# Tuning a minibinder against a DUF1653 protein, side chain by side chain

A phenylalanine sits on a loop of our binding site, its ring a greasy landmark beside a histidine. Nearby strands carry isoleucines and positively charged side chains, and another loop presents a cysteine. This mixed surface belongs to the target, a DUF1653 domain-containing protein from Cytophagales.

The target sequence, which may be one domain of the protein: MNQKDYLVKATNNKDYNIRLCEILATGSETEACDKIYIIYKTPEGEYLKRVKHFHPMSGAPDVTYEIISSKEFAHYQQQKLI

The starting design, a 74-residue minibinder: ESEVQQIANLMLAYGDPNDPIPPEQVIKALKKLPKSKRPELRKAFEKALRKGARSPEKYESKENAFEKFLKALA

Predicted starting complex, target first:
Amino acid sequence: MNQKDYLVKATNNKDYNIRLCEILATGSETEACDKIYIIYKTPEGEYLKRVKHFHPMSGAPDVTYEIISSKEFAHYQQQKLI
Amino acid sequence: ESEVQQIANLMLAYGDPNDPIPPEQVIKALKKLPKSKRPELRKAFEKALRKGARSPEKYESKENAFEKFLKALA
Repeated sequence: MNQKDYLVKATNNKDYNIRLCEILATGSETEACDKIYIIYKTPEGEYLKRVKHFHPMSGAPDVTYEIISSKEFAHYQQQKLI
Repeated sequence: ESEVQQIANLMLAYGDPNDPIPPEQVIKALKKLPKSKRPELRKAFEKALRKGARSPEKYESKENAFEKFLKALA
């Protein structure tokens, strides 16, 4: 059977298939745990940060995908995200 | 964050039809965790869920997804 593609568009307007990415780290942007991030490693070696924001008044959470630099990824590692 | 906490965060992020995460990514992470740490994982997930809970149906939906993943590993 055909597998579902998990295509997402990052803020740089490029499409990524997150099924092909590796999870490097997860965490929360806030103490309220209402902004959950996942950092992916793309097949091209990029760092793709997914942030899901759970809004209390909304029917659907906001999700964004952003390519971040290796310097920015190091900040998440310094927070002992792994 | 610990491995347990990172898996809990992943399970919190899982499961909106408009914003799917491949379920095999969750299963793969759970398989790396020793069964002896599953009580610790549940505690971490529940704590984070209470902090971030917004409505009764979202709380219940996240709990149901958590139990489904653990059941699939049994």

Every structure and every effect on binding described here is computed rather than measured. Each candidate carries one or more mutations to the template, meaning the best design so far, and is compared with it. Mutations are always in the binder.

## 1. Y14F, Q25I and A48L

Together, Y14F, Q25I and A48L are predicted to reduce affinity for the target sharply. The candidate has no reliable docked structure, so we can only examine what the original residues do.

Binder Q25, on helix 2, hydrogen bonds to target Y40 and the backbone of I18, while resting against I23. Isoleucine can make neither bond, which is a plausible cost. However, Y14, a loop residue that grazes target K52, also loses its hydroxyl, and A48 on helix 3 grows where it meets target C33. Any of these could contribute. The starting design remains the template.

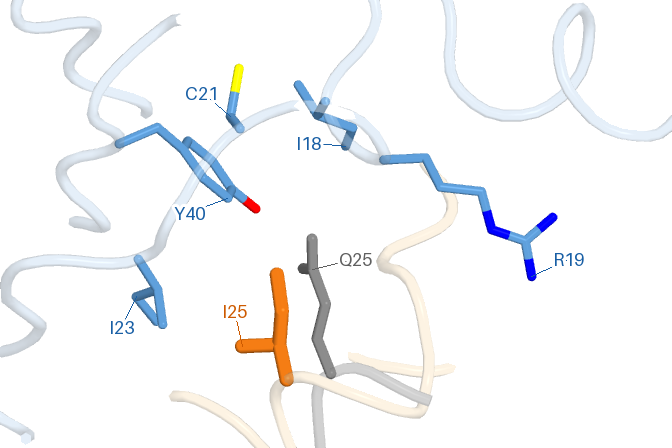
Q25I near target I18, I23 and Y40, with the old side chain in gray, the new one in orange and target residues in blue. The close-ups each come from a single predicted structure, whose polar contacts are dashed; the text follows the consensus of the predictions, so the two can differ.

## 2. A13S

Our model suggests that A13S has little effect on recognition of the target. In the template, this helix 1 alanine hydrogen bonds through its backbone to target K52. Serine only brushes I36, R50 and K52, so its hydroxyl finds no steady partner.

Elsewhere, binder N9 gains contact with target I36, and binder Q6 gives up a hydrogen bond to T26 while settling against it. These shifts may roughly cancel, and the mutation is not kept.

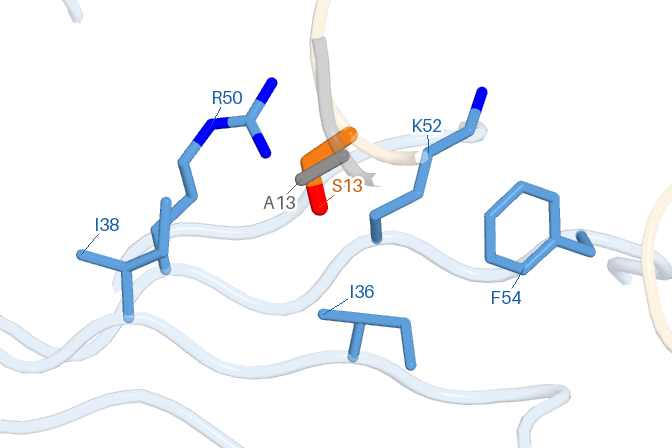
A13S beside target I36, R50 and K52.

## 3. N9F

N9F on the binder sends predicted binding up. The asparagine, on helix 1, touches only target G27. Phenylalanine keeps that contact and extends to S28, C33 and I36.

Glycine has no side chain, so it leaves room for a ring to lie close to the backbone, and cysteine and isoleucine make good nonpolar neighbors. Covering this patch probably explains the gain. Binder K58 also picks up a hydrogen bond to the backbone of target G59. This candidate becomes the template.

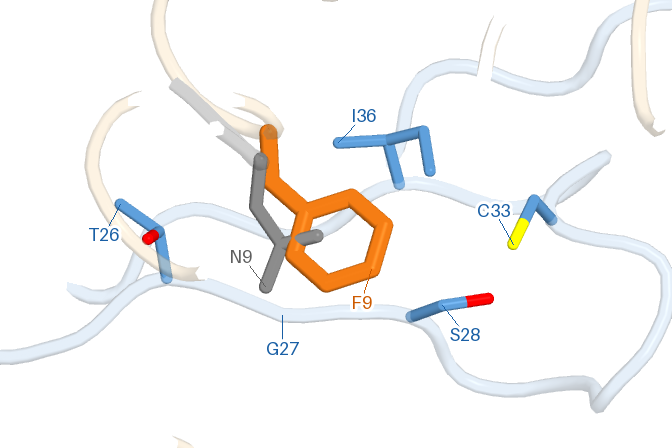
N9F among target G27, S28, C33 and I36.

## 4. G52V, K58R and E63Y

Modelled binding after G52V, K58R and E63Y is stronger. Binder G52, on helix 3, hardly reaches the target, whereas valine fits against C33, D34 and F54. On helix 4, R58 repeats the lysine's contacts with target G59, and position 63 has no lasting contact as either glutamate or tyrosine.

A compact hydrophobic group filling a gap is the most obvious explanation, but valine is not tested alone and cannot be given the credit. All three mutations enter the template.

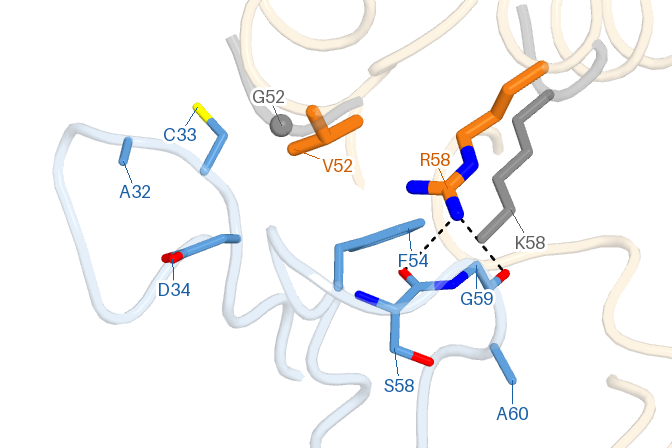
G52V and K58R, with target C33, D34, F54 and G59.

## 5. P22E

If P22E is tested, it is expected to come out far behind the template. The proline sits in the loop before helix 2 and nestles against target Y6, I18 and R19. Glutamate exchanges that packing for a salt bridge with R19.

Binder E24 already pairs with that arginine in the starting design, and exposed salt bridges often add little. Removing proline's rigid ring may also loosen the loop: binder D19 loses its backbone hydrogen bond to target R50 and its contact with V63. The template keeps P22.

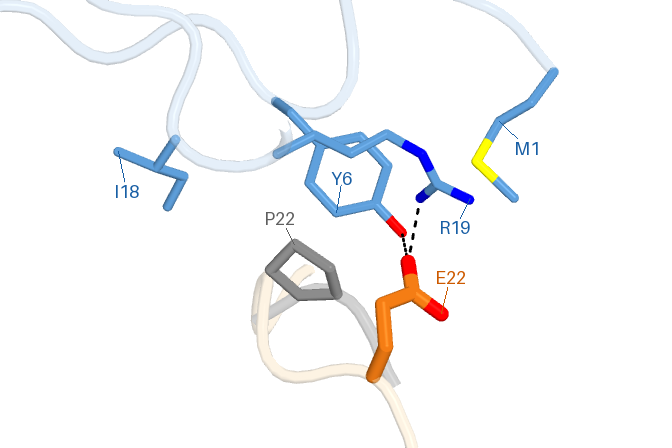
P22E next to target Y6, I18 and R19.

## 6. F9S

F9S, compared with the template, is predicted to cause a large drop in affinity. No dependable pose emerges for the complex.

Serine is too short and polar to replace a ring spanning target G27, S28, C33 and I36. Together with candidate 3, this single mutation suggests that broad nonpolar coverage is what matters at position 9. F9 stays.

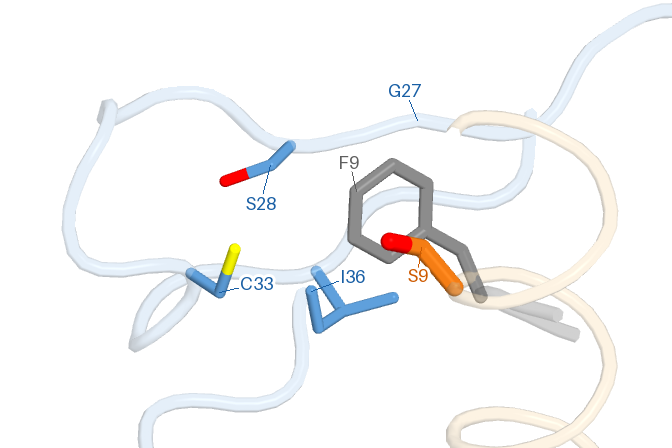
F9S laid onto the earlier design's pose, near target G27, S28, C33 and I36.

## 7. P22M

Our model suggests that P22M severely hinders recognition of the target. Methionine retains proline's contact with target Y6 but not those with I18 and R19. Binder D19 again loses its backbone bond to target R50.

A charged and a hydrophobic replacement now disturb the same contacts. The likely lesson is that proline's compact shape and backbone restraint matter more than greasiness alone. The template is unchanged.

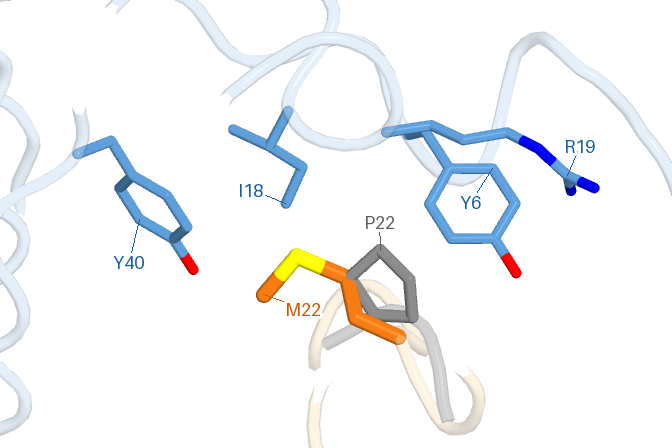
P22M alongside target Y6, I18 and R19.

## 8. Q6N, L10Q and R58L

Q6N, L10Q and R58L on the binder bring predicted binding far down, with no trustworthy docking to inspect.

In the template, Q6 on helix 1 hydrogen bonds to target T26, and the shorter asparagine may not reach as well. L10 lies against target I23 and I38, an oily surface poorly suited to glutamine's amide. Leucine at 58 cannot donate a side-chain hydrogen bond to target G59. Their separate costs are unknown, and none is kept.

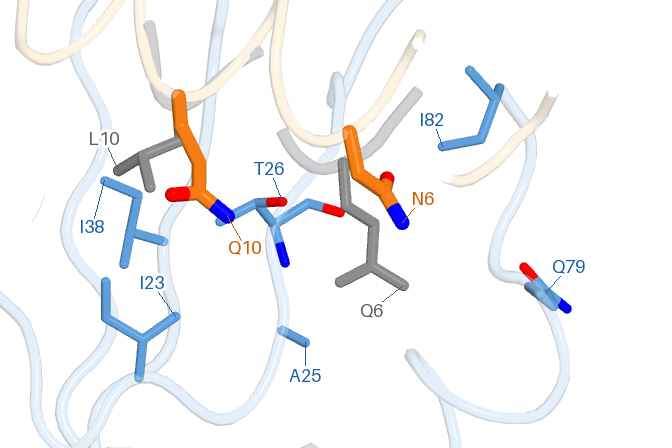
Q6N and L10Q near target I23, T26 and I38.

## 9. K68E

Computed binding after K68E is stronger. Neither lysine nor glutamate at this helix 4 position makes a steady contact with the target.

The differences appear elsewhere. Binder I21 gains packing against target I38, and binder V52 and R54 gain hydrogen bonds to target H55. Meanwhile, the bonds from binder A13 to target K52 and from binder R58 to target G59 disappear. The charge reversal might subtly reposition the helices, but direct contacts do not explain the result. K68E joins the template.

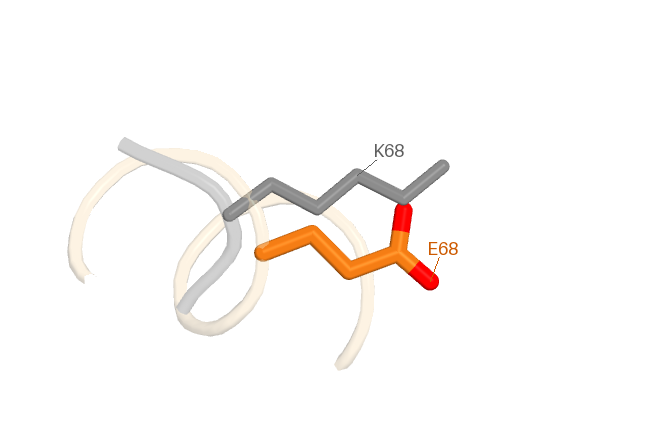
K68E, with no target residue close enough to be drawn.

## 10. A48I

If A48I is tested, it should fall behind the template, according to the prediction. Both alanine and isoleucine touch target C33, so the extra bulk finds no new partner.

One helical turn away, binder V52 loses contact with target D34. A larger, branched side chain may nudge helix 3 out of its fit. The template keeps alanine.

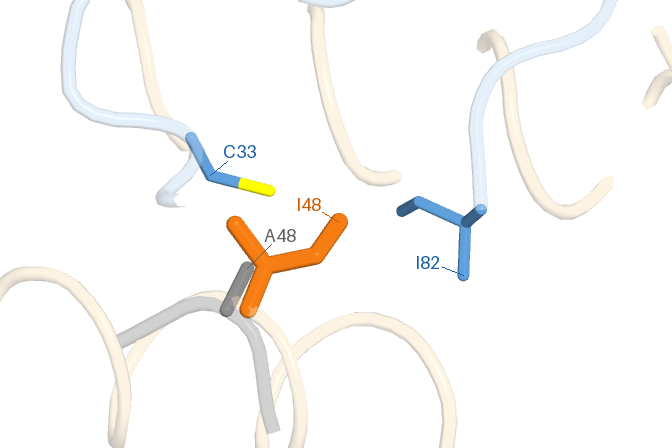
A48I beside target C33 and I82.

## 11. L12I, P17G and A48I

The combination of L12I, P17G and A48I is predicted to roughly preserve affinity. On helix 1, L12 touches target I36 and F54, while isoleucine keeps only F54. Loop position 17 has no steady contact before or after. I48 still meets target C33, and binder V52 again loses D34.

Since A48I alone is unfavorable, the other mutations may compensate, although the contacts do not show how. The template stays as it is.

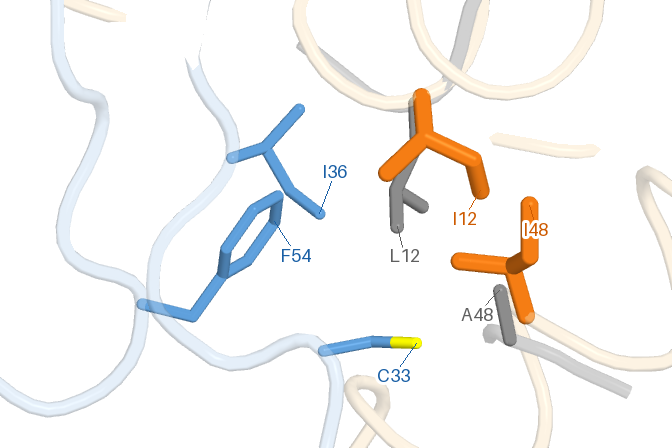
L12I and A48I with target C33, I36 and F54.

## 12. A65T

Our model suggests that A65T greatly hinders recognition of the target. This helix 4 position has no steady target contact with either side chain.

Even so, binder L12 loses both target I36 and F54, and binder Q25 loses its packing on Y40. Binder Y59 now touches F54. Threonine is branched and less comfortable in a helix than alanine, so it may disturb how the binder's helices fit together. The mutation is dropped.

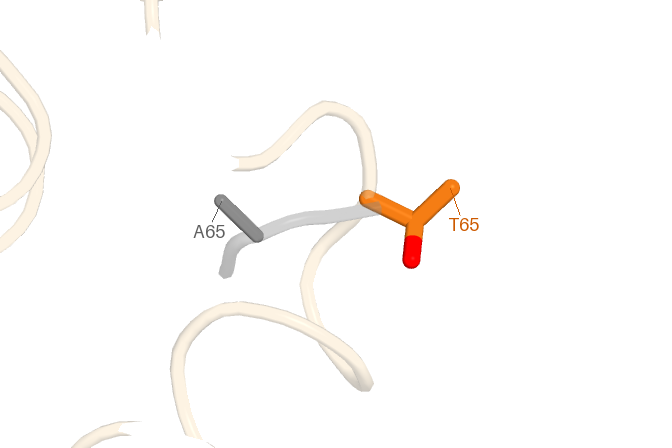
A65T, with the old binder laid onto the new pose and no target residue close enough to be drawn.

## 13. E1K, I21L and E24L

E1K, I21L and E24L on the binder leave predicted binding far below the template's. At the N-terminus, glutamate only skims the target, whereas lysine hydrogen bonds to Y37 and the backbone of T26. In the loop, L21 keeps isoleucine's contact with target I38 but loses R50. On helix 2, L24 gives up the salt bridge to target R19 and gains nothing steady.

New bonds at a flexible chain end may be worth less than these losses, though the effects cannot be separated. None of the three carries forward.

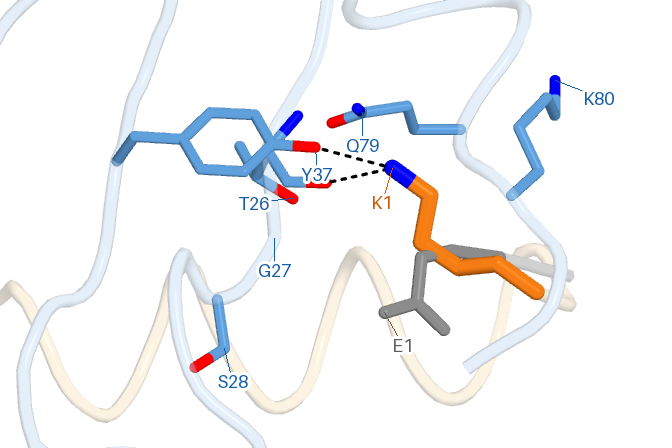
E1K near target T26, G27 and Y37.

## 14. L10M, D19V and V52D

Predicted binding after L10M, D19V and V52D is much weaker, and the binder finds no convincing placement.

V52D puts a negative charge where valine packs against target C33, F54 and the already negative D34. D19V alters a loop residue that bonds through its backbone to target R50 and touches V63. L10M places a more flexible chain over target I23 and I38. The charge clash is a reasonable suspect but is not isolated. The template holds.

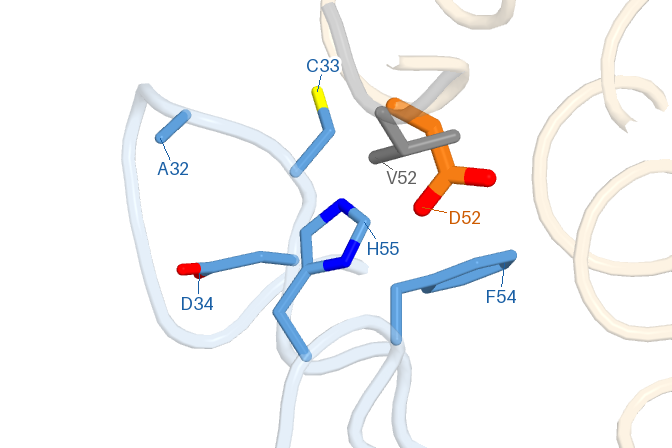
V52D laid onto the earlier design's pose, near target C33, D34, F54 and H55.

## 15. L10F, L12M and A48I

If L10F, L12M and A48I are tested together, they are expected to finish far behind the template. Again, no reliable pose is available.

All three stay hydrophobic, but their shapes change. Phenylalanine may crowd target I23 and I38, methionine may fit I36 and F54 less snugly, and A48I is already unfavorable alone. The set is discarded.

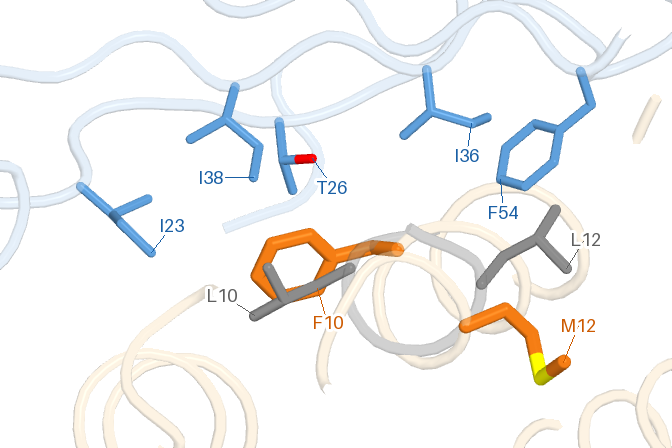
L10F and L12M among target I23, I36, I38 and F54.

## 16. E1F, F9T and L12M

E1F, F9T and L12M, compared with the template, are predicted to reduce affinity substantially. F1 gains contact with target G27. T9 hydrogen bonds to T26 and the backbone of G27 and still touches I36, but loses the ring's contacts with S28 and C33. M12 only grazes I36 and F54, where leucine packs.

The result fits the earlier preference for a large nonpolar residue at position 9, although L12M may share the cost. These mutations are not kept.

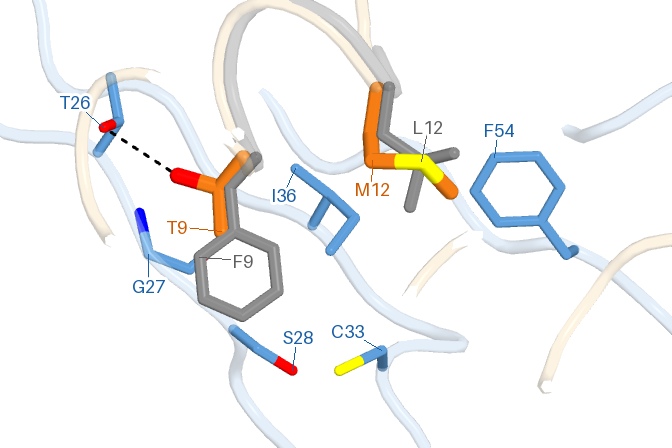
F9T and L12M with target T26, G27, C33, I36 and F54.

## What this target wants from a binder

The best design is candidate 9, carrying N9F, G52V, K58R, E63Y and K68E. It is predicted to bind far better than the starting design, and its modelled interface is confident.

Its sequence: ESEVQQIAFLMLAYGDPNDPIPPEQVIKALKKLPKSKRPELRKAFEKALRKVARSPERYESKYNAFEEFLKALA

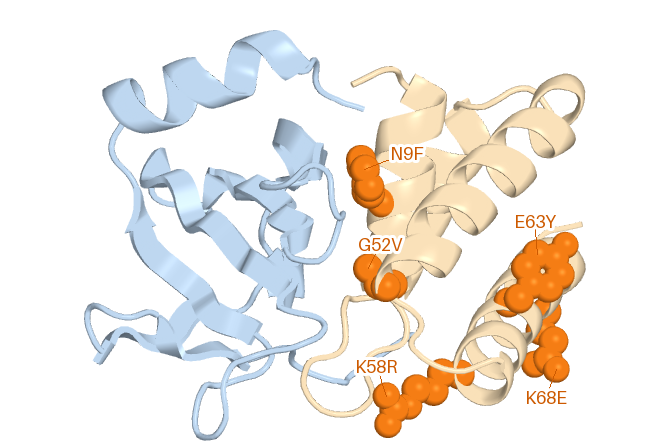
The whole final complex, with the target in pale blue, the binder in pale orange and side chains that differ from the start as orange spheres.

The predictions favor well-fitted hydrophobic contacts. The clearest cases are an aromatic ring at binder position 9, over target G27, S28, C33 and I36, and proline at 22, against Y6, I18 and R19. Small alanine is preferred to isoleucine at 48, beside target C33. With support only from combined mutations, they also favor leucine at 10 over target I23 and I38, and valine at 52 against C33, D34 and F54. Binder L12 and I21 extend this packing.

Polar contacts complete the modelled interface, though none of these residues is mutated alone. Binder Q25 bonds to target I18 and Y40, D19 to R50, and R54 to H55. Acidic D16 and E24 pair with target K52 and R19.

The predictions argue against small polar residues at 9, replacing P22, adding bulk at 48 and, less certainly, putting polar or charged groups at 10 and 52. Positions away from the interface deserve care too: on helix 4, they favor glutamate over lysine at 68 and alanine over threonine at 65.